# Shaping a nanobody against lysozyme

The target is lysozyme from Geovibrionaceae: MDEIIKRIKVYEGYSEKPYVCPAGKWTIGYGYNYEDRGFRTDEITEILRNGFSVGLAEKLLIRDVQECIRALGNIYPFFKKLDEVRHAVLADMVYQLGMNGFKEFRKMLYAVQQGDYGRASEEMRDSLWYGQSGRRSVINTTQMKTGEWEEII

The starting nanobody, numbered sequentially rather than by an antibody scheme: QVQLQESGGGLVQAGGSLRLSCAASGSTSGIIAMGWYRQAPGKQRELVAHSLLPSITGYADSVKGRFTISRDNAKNTVYLQMNSLKPEDTAVYYCNAIDNISPRKVERYWGQGTQVTVSS

Structure prediction before any mutation:
């Protein structure tokens, strides 16, 4: 958990101001899509009192990553059996792409299910996501192949 | 620095309407929320309506269905349309803005207030 949160903070960067993400959605903090996900009543109260803080941004990030992990575990029985590194690779991909976009990696997911991480890594490289996601995709693809953490800084 | 200038207050009969305006000037790119608070004599300042980021608005229960907040982002101006006014709406109305200046620095700004008086 702590390692994937650290990595997503680096990949997404931090914005104290609202912006429109590449998918056309209003976003703030560490890539939090508030247009689709909104805020809870207590979070609205906090923003109105204290502004949008780094602390709130981290709370939202942790909550979203926990949801990505839960969704992965519910859909893919093999997910709970993965090593920590590959577990984080898939969780980060879901955070970035959403579950609908992530599910399109059918050949990669089949390879992961079979424990063929070399093939899974090749299927990740053979994607529009790989060409569009810069160092984030290179790191995740290498980690899928090796099962070892890559430097993010 | 952000400066807020309210206008549109005044005296109105119960059942009437007023429209408040609040123009923000200065370094406004970091404003994430604007809203209206009010303070009646002898009472604490209370939130009336807010515009939080694009697409999020909210209201105090006492004004729901009667008041509407709107925002003109091009003019950095927020409006409060107040319909079906009641004597208990009598208060000084304050514009408020919340500016996220940097990752760890937030500023809150207040207008000077505009008096709304609703006669019975």
């Amino acid at each position: 958990m702590d390692e994937i949160i650290k990595r997503i903070k680096v990949y997404e960067g931090y914005s104290e101001k609202p912006y429109v993400c590449p998918a056309g959605k209003w976003t703030i903090g560490y890539g939090y899509n508030y247009e689709d996900r909104g805020f809870r009543t207590d979070e609205i109260t906090e923003i109105l009192r204290n502004g949008f803080s780094v602390g709130l941004a981290e709370k939202l990030l942790i909550r979203d990553v926990q949801e990505c992990i839960r969704a992965l575990g519910n859909i893919y029985p093999f997910f709970k059996k993965l090593d920590e590194v590959r577990h984080a690779v898939l969780a980060d991909m879901v955070y970035q792409l959403g579950m609908n976009g992530f599910k399109e990696f059918r050949k990669m997911l089949y390879a992961v299910q079979q424990g063929d991480y070399g093939r899974a890594s090749e299927e990740m490289r053979d994607s529009l996501w790989y060409g569009q996601s810069g160092r984030r995709s290179v790191i995740n693809t290498t980690q899928m192949k090796t099962g070892e953490w890559e430097e993010i800084i | 620095q952000v400066q807020l200038q309210e206008s549109g207050g005044g005296l109105v009969q119960a059942g009437g309407s007023l429209r408040l305006s609040c123009a923000a000037s200065g370094s406004t790119s970091g404003i994430i929320a604007m809203g209206w608070y009010r303070q009646a004599p002898g009472k604490q300042r209370e939130l009336v309506a807010h515009s939080l980021l694009p697409s999020i608005t909210g209201y105090a229960d006492s004004v729901k269905g009667r008041f509407t907040i709107s925002r003109d982002n091009a003019k950095n101006t927020v409006y409060l349309q107040m319909n079906s006014l009641k004597p208990e709406d009598t208060a000084v109305y304050y514009c408020n803005a919340i500016d996220n200046i940097s990752p760890r620095k937030v500023e809150r700004y207040w207008g000077q207030g505009t008096q709304v008086t609703v006669s019975s």

All structures and binding changes described here are computational predictions, not laboratory observations.

## The CDR2 contact with a target helix

What does changing the binder's leucine 52 to phenylalanine do to target engagement?

Result: Engagement is predicted to be far weaker. In the parent, meaning the best design so far, Leu52 rests against the target's helical Ile44 and Ile47. The ring may be too bulky there, but the variant cannot be placed reliably.

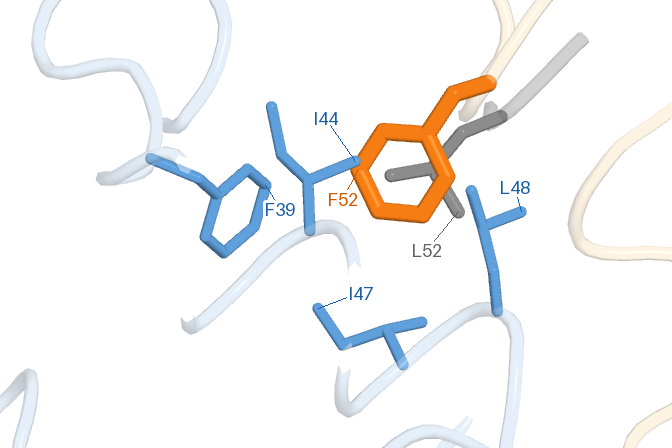
Leucine 52 (gray) to phenylalanine (orange), with target Phe39, Ile44, Ile47 and Leu48 in blue. Throughout, dashed lines are the polar contacts of just the one model drawn; the text goes by what most predictions agree on, which may be fewer bonds.

## Along CDR3

Does the isoleucine 98 to glutamine variant bind less well than the parent?

Result: Yes, far less well in the prediction. The binder's Ile98 leans on target Leu48. The variant's position is uncertain, but a polar amide is probably a poor partner for that greasy side chain.

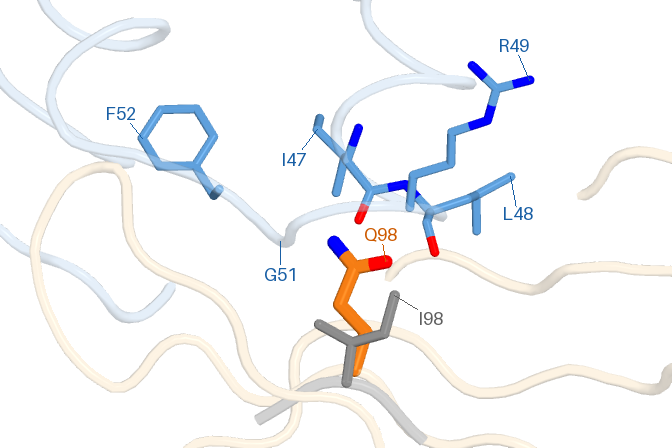
Isoleucine 98 to glutamine, overlaid on the parent's pose, near target Ile47, Leu48 and Arg49.

Is a variant with serine 102 to glutamate and valine 106 to proline predicted to bind more strongly?

Result: No, it is predicted to bind more weakly. The parent's Ser102 grazes target Glu16, while its Val106 lies against target Asn50 and Gly51. Charge repulsion or a kinked loop could be responsible, but the changes come together and yield no dependable structure.

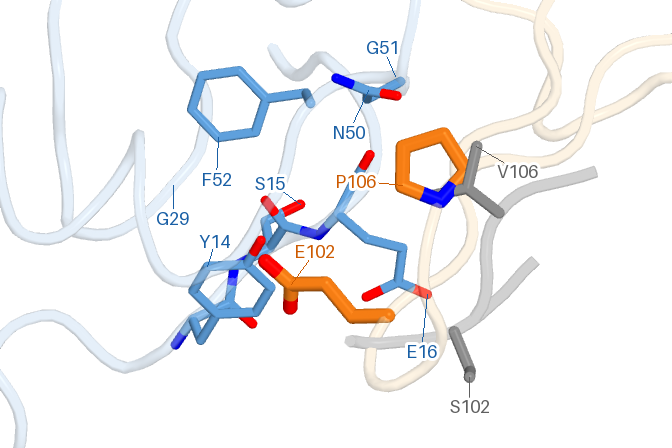
Serine 102 to glutamate and valine 106 to proline, overlaid on the parent's pose, near target Glu16, Asn50 and Gly51.

Would isoleucine 101 to histidine leave binding unaffected?

Result: No, predicted binding drops. The binder's Ile101 only brushes target Glu16, and the variant has no reliable placement, so the contacts do not explain the loss.

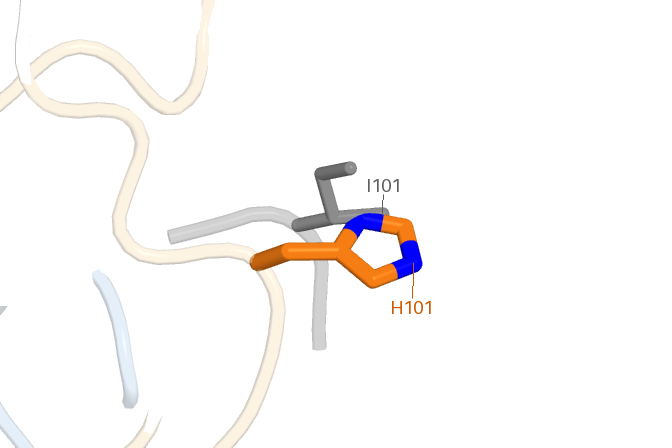
Isoleucine 101 to histidine, overlaid on the parent's pose, with no target residue close enough to draw.

How does proline 103 to leucine affect engagement?

Result: Weaker engagement is expected. The binder's Pro103 sits against target Tyr14. Branched leucine may fit that aromatic ring less well, though where the variant sits is unclear.

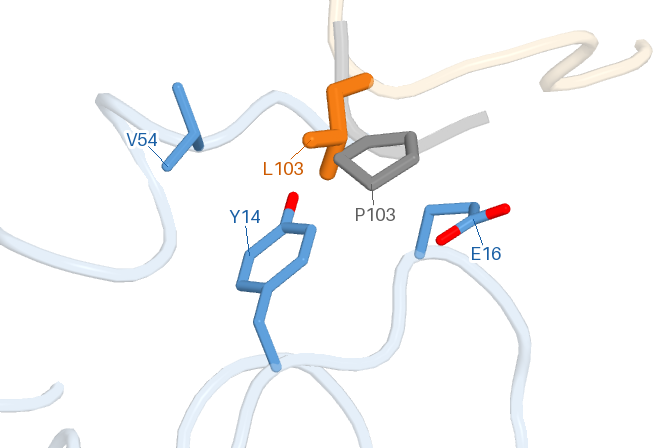
Proline 103 to leucine, with target Tyr14, Glu16 and Val54.

Does combining isoleucine 98 to lysine with asparagine 100 to phenylalanine weaken binding?

Result: Yes, modelled binding is weaker, so the starting design remains the parent. Its Asn100 hydrogen-bonds to the backbone of target Glu16 and Phe52, which a phenylalanine side chain cannot do. Lysine would also bring a charge beside target Leu48. Either could matter, and no trustworthy pose emerges.

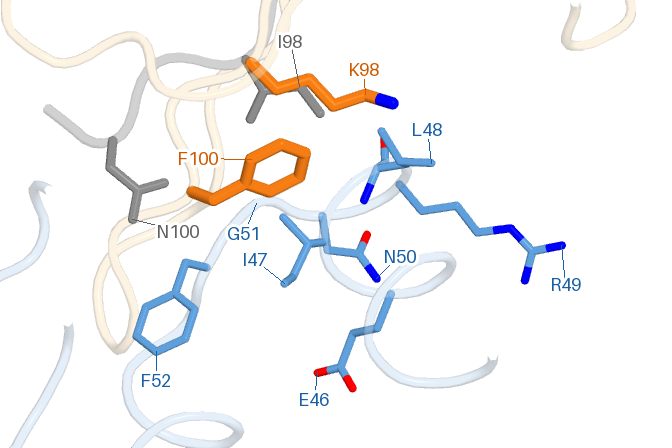
Isoleucine 98 to lysine and asparagine 100 to phenylalanine, overlaid on the parent's pose, near target Leu48, Gly51 and Phe52.

## The aromatic patch and its neighbours

Is a variant with leucine 53 to phenylalanine and asparagine 100 to glutamine predicted to bind more strongly?

Result: Yes, stronger binding is predicted, and both changes carry forward. In CDR2, Leu53 touches target Pro18, Tyr34 and Phe39. Phe53 keeps these and also reaches target Ile28, Ile47 and Phe52, plausibly filling a hydrophobic hollow more completely.

The binder's Gln100 keeps the hydrogen bond to target Phe52, loses the one to Glu16, and now rests against Gly51. Elsewhere, binder His50 gains target Ile44, while binder Ile32 and Val106 ease away from target Phe52 and Gly51, respectively. Neither change can take the credit alone.

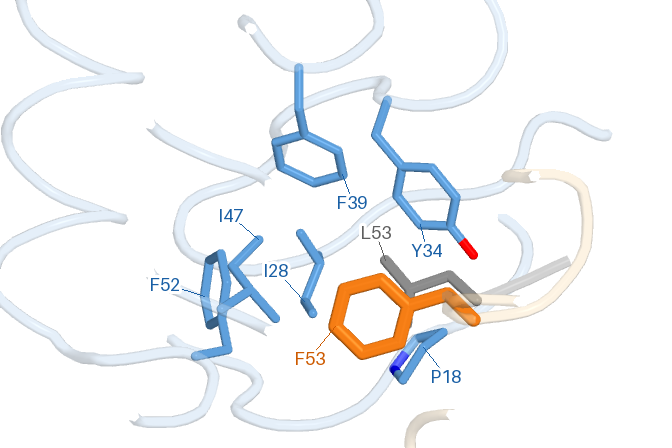
Leucine 53 to phenylalanine, among target Pro18, Ile28, Tyr34, Phe39, Ile47 and Phe52.

Is it true that isoleucine 98 to leucine leaves binding unaffected?

Result: No, predicted binding rises, and this becomes the parent. Leu98 still meets target Leu48, and the binder's Arg108 gains a hydrogen bond to the backbone of target Arg49. Unlike glutamine or lysine, leucine keeps the site nonpolar, and its different branching may help the loop settle against the helix.

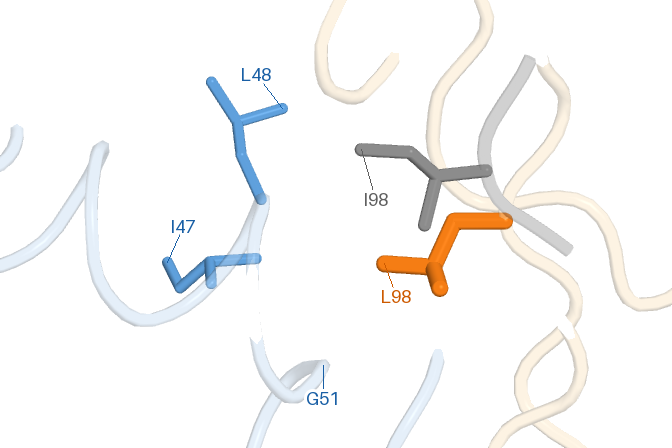
Isoleucine 98 to leucine, with target Ile47, Leu48 and Gly51.

## CDR3 from tip to base

What is the consequence of changing glutamine 100 to proline?

Result: Engagement is predicted to weaken, so glutamine stays. In the current parent, Gln100 contacts target Glu16 and hydrogen-bonds to the backbone of target Phe52. Proline cannot donate that bond and merely skims target Lys17. Binder Pro103 also loses target Glu16, and Arg108 its bond to target Arg49, suggesting a disturbance along the loop.

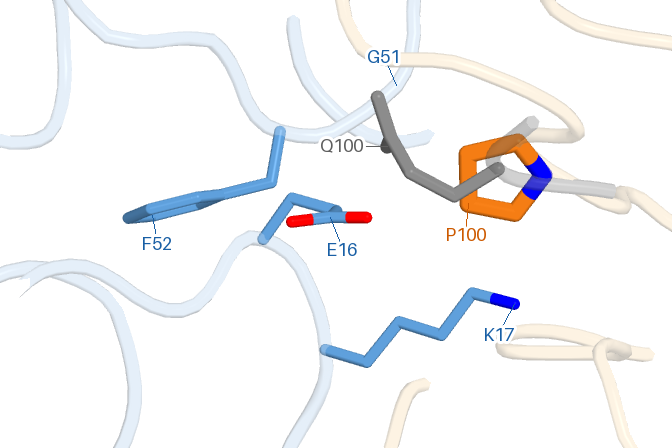
Glutamine 100 to proline, with target Glu16, Lys17, Gly51 and Phe52.

Does the proline 103 to lysine variant bind less well than the parent?

Result: No, it is predicted to bind better, and the change is kept. Pro103 contacts target Tyr14 and Glu16, whereas Lys103 contacts Tyr14 and Val54. The binder's Gln100 also settles against target Phe52. Lysine's long, unbranched chain may span this surface in a way that neither proline nor leucine can.

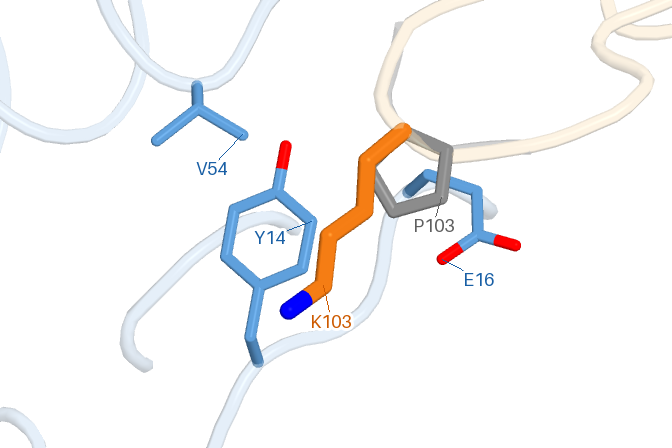
Proline 103 to lysine, with target Tyr14, Glu16 and Val54.

Are leucine 98 to glycine and arginine 108 to phenylalanine together predicted to strengthen binding?

Result: No, computed binding is far weaker, and the parent stands. Glycine removes the side chain that meets target Leu48, and phenylalanine cannot replace arginine's hydrogen bonds to the backbone of target Leu48 and Arg49. Either loss could hurt, although the variant's placement is unresolved.

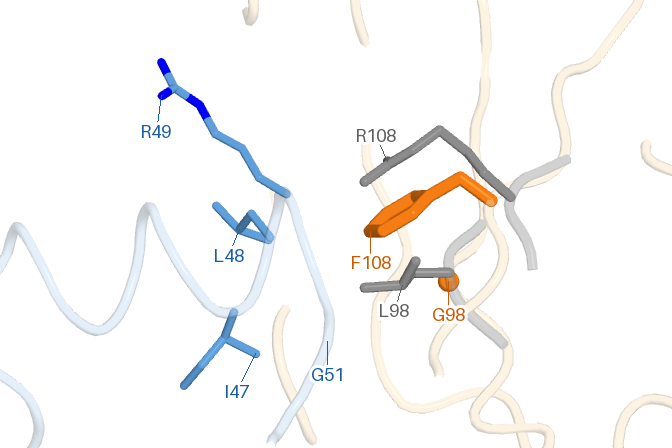
Leucine 98 to glycine and arginine 108 to phenylalanine, overlaid on the parent's pose, near target Ile47, Leu48 and Arg49.

## CDR2 and the interface rim

Would proline 54 to glycine with lysine 105 to arginine leave binding unaffected?

Result: No, binding is expected to rise, and both changes join the parent. Pro54 lies against target Pro18 and Trp26, but glycine makes no lasting contact. Neither does lysine or arginine at CDR3 position 105, and binder Phe53 loses target Phe52. The contacts do not explain the gain.

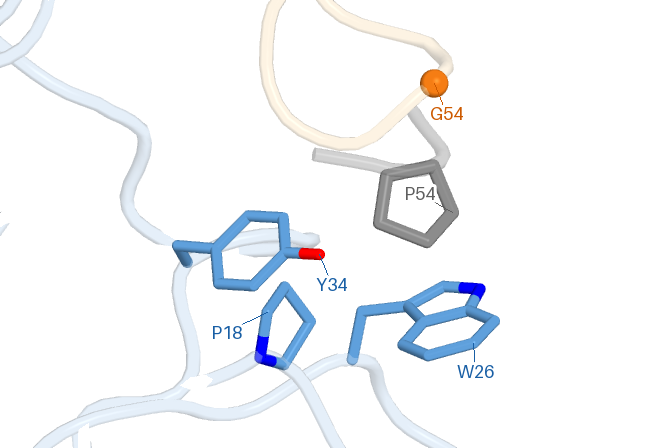
Proline 54 to glycine, with target Pro18, Trp26 and Tyr34.

What does leucine 52 to phenylalanine do to engagement in this parent?

Result: Far weaker engagement is predicted again, so leucine stays. Leu52 contacts target Ile44 and Ile47. The variant adopts a different pose, with its new ring against target Pro18, Ile28, Tyr34, Phe39 and Ile47, the hollow that binder Phe53 fills in the parent. This suggests that the ring fits leucine's site poorly, and that more contacts for one residue need not mean a better interface.

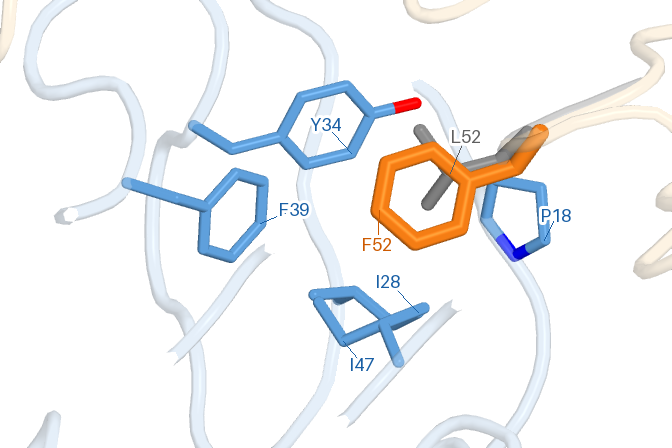
Leucine 52 to phenylalanine, with the parent overlaid on the new pose, among target Pro18, Ile28, Tyr34, Phe39 and Ile47.

Does the histidine 50 to isoleucine variant bind less well?

Result: Yes, far less well by prediction, and histidine stays. His50 touches target Ile44 and Leu48, while isoleucine keeps only Leu48. Binder Lys103 gains target Glu16, evidently without compensating. Histidine's flat ring may bridge the helix turn better, making shape more important here than greasiness.

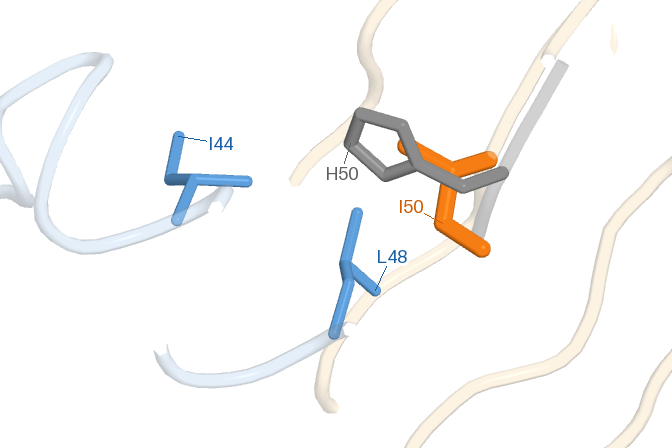
Histidine 50 to isoleucine, with target Ile44 and Leu48.

Is a variant with isoleucine 32 to valine and serine 102 to aspartate predicted to bind more strongly?

Result: No, predicted binding is comparable, and the parent is retained. In CDR1, Ile32 brushes target Pro18, Ile47, Gly51 and Phe52, while valine grazes Lys17 and Pro18. Binder position 102 only skims target Glu16 either way. Both sites seem peripheral, which casts doubt on charge repulsion as the problem in the earlier glutamate variant.

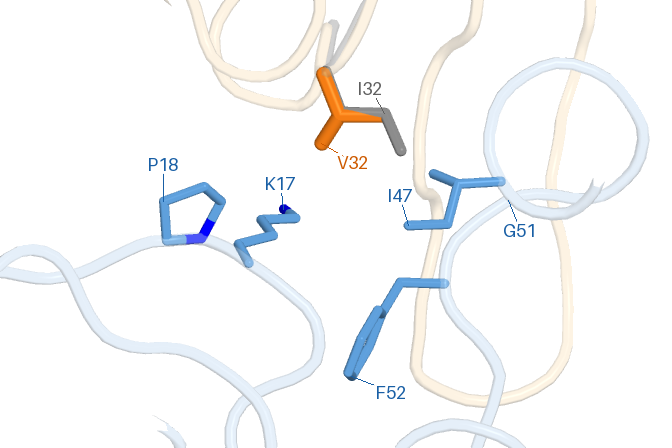
Isoleucine 32 to valine, with target Lys17, Pro18, Ile47, Gly51 and Phe52.

## The whole interface

The best design overall is: QVQLQESGGGLVQAGGSLRLSCAASGSTSGIIAMGWYRQAPGKQRELVAHSLFGSITGYADSVKGRFTISRDNAKNTVYLQMNSLKPEDTAVYYCNALDQISKRRVERYWGQGTQVTVSS

It carries Phe53, Gly54, Leu98, Gln100, Lys103 and Arg105. It is predicted to bind far better than the start, with a confidently modelled interface.

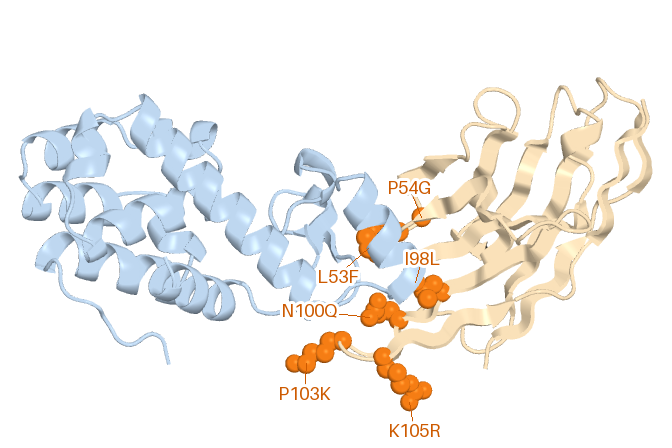
The final complex, with the target pale blue, the binder pale orange and side chains that differ from the start as orange spheres.

The predictions favor a closely fitted, largely hydrophobic core. Against the target helix bearing Ile44, Ile47 and Leu48, they prefer the binder's histidine at 50 and leucines at 52 and 98. Beside it, binder Phe53 and Ile56 cover target Tyr34 and Phe39, although the aromatic residue at 53 is only tested alongside Gln100.

Around that core, the favored design offers hydrogen-bond donors at 100 and 108 to the target's backbone, and a long lysine at 103 to target Tyr14 and Val54. Gly54 and Arg105 are favored as a pair, for unclear reasons.

In the binder, the predictions argue against isoleucine at 50, a bulky ring at 52, a polar side chain at 98, proline at 100, histidine at 101 and leucine at 103.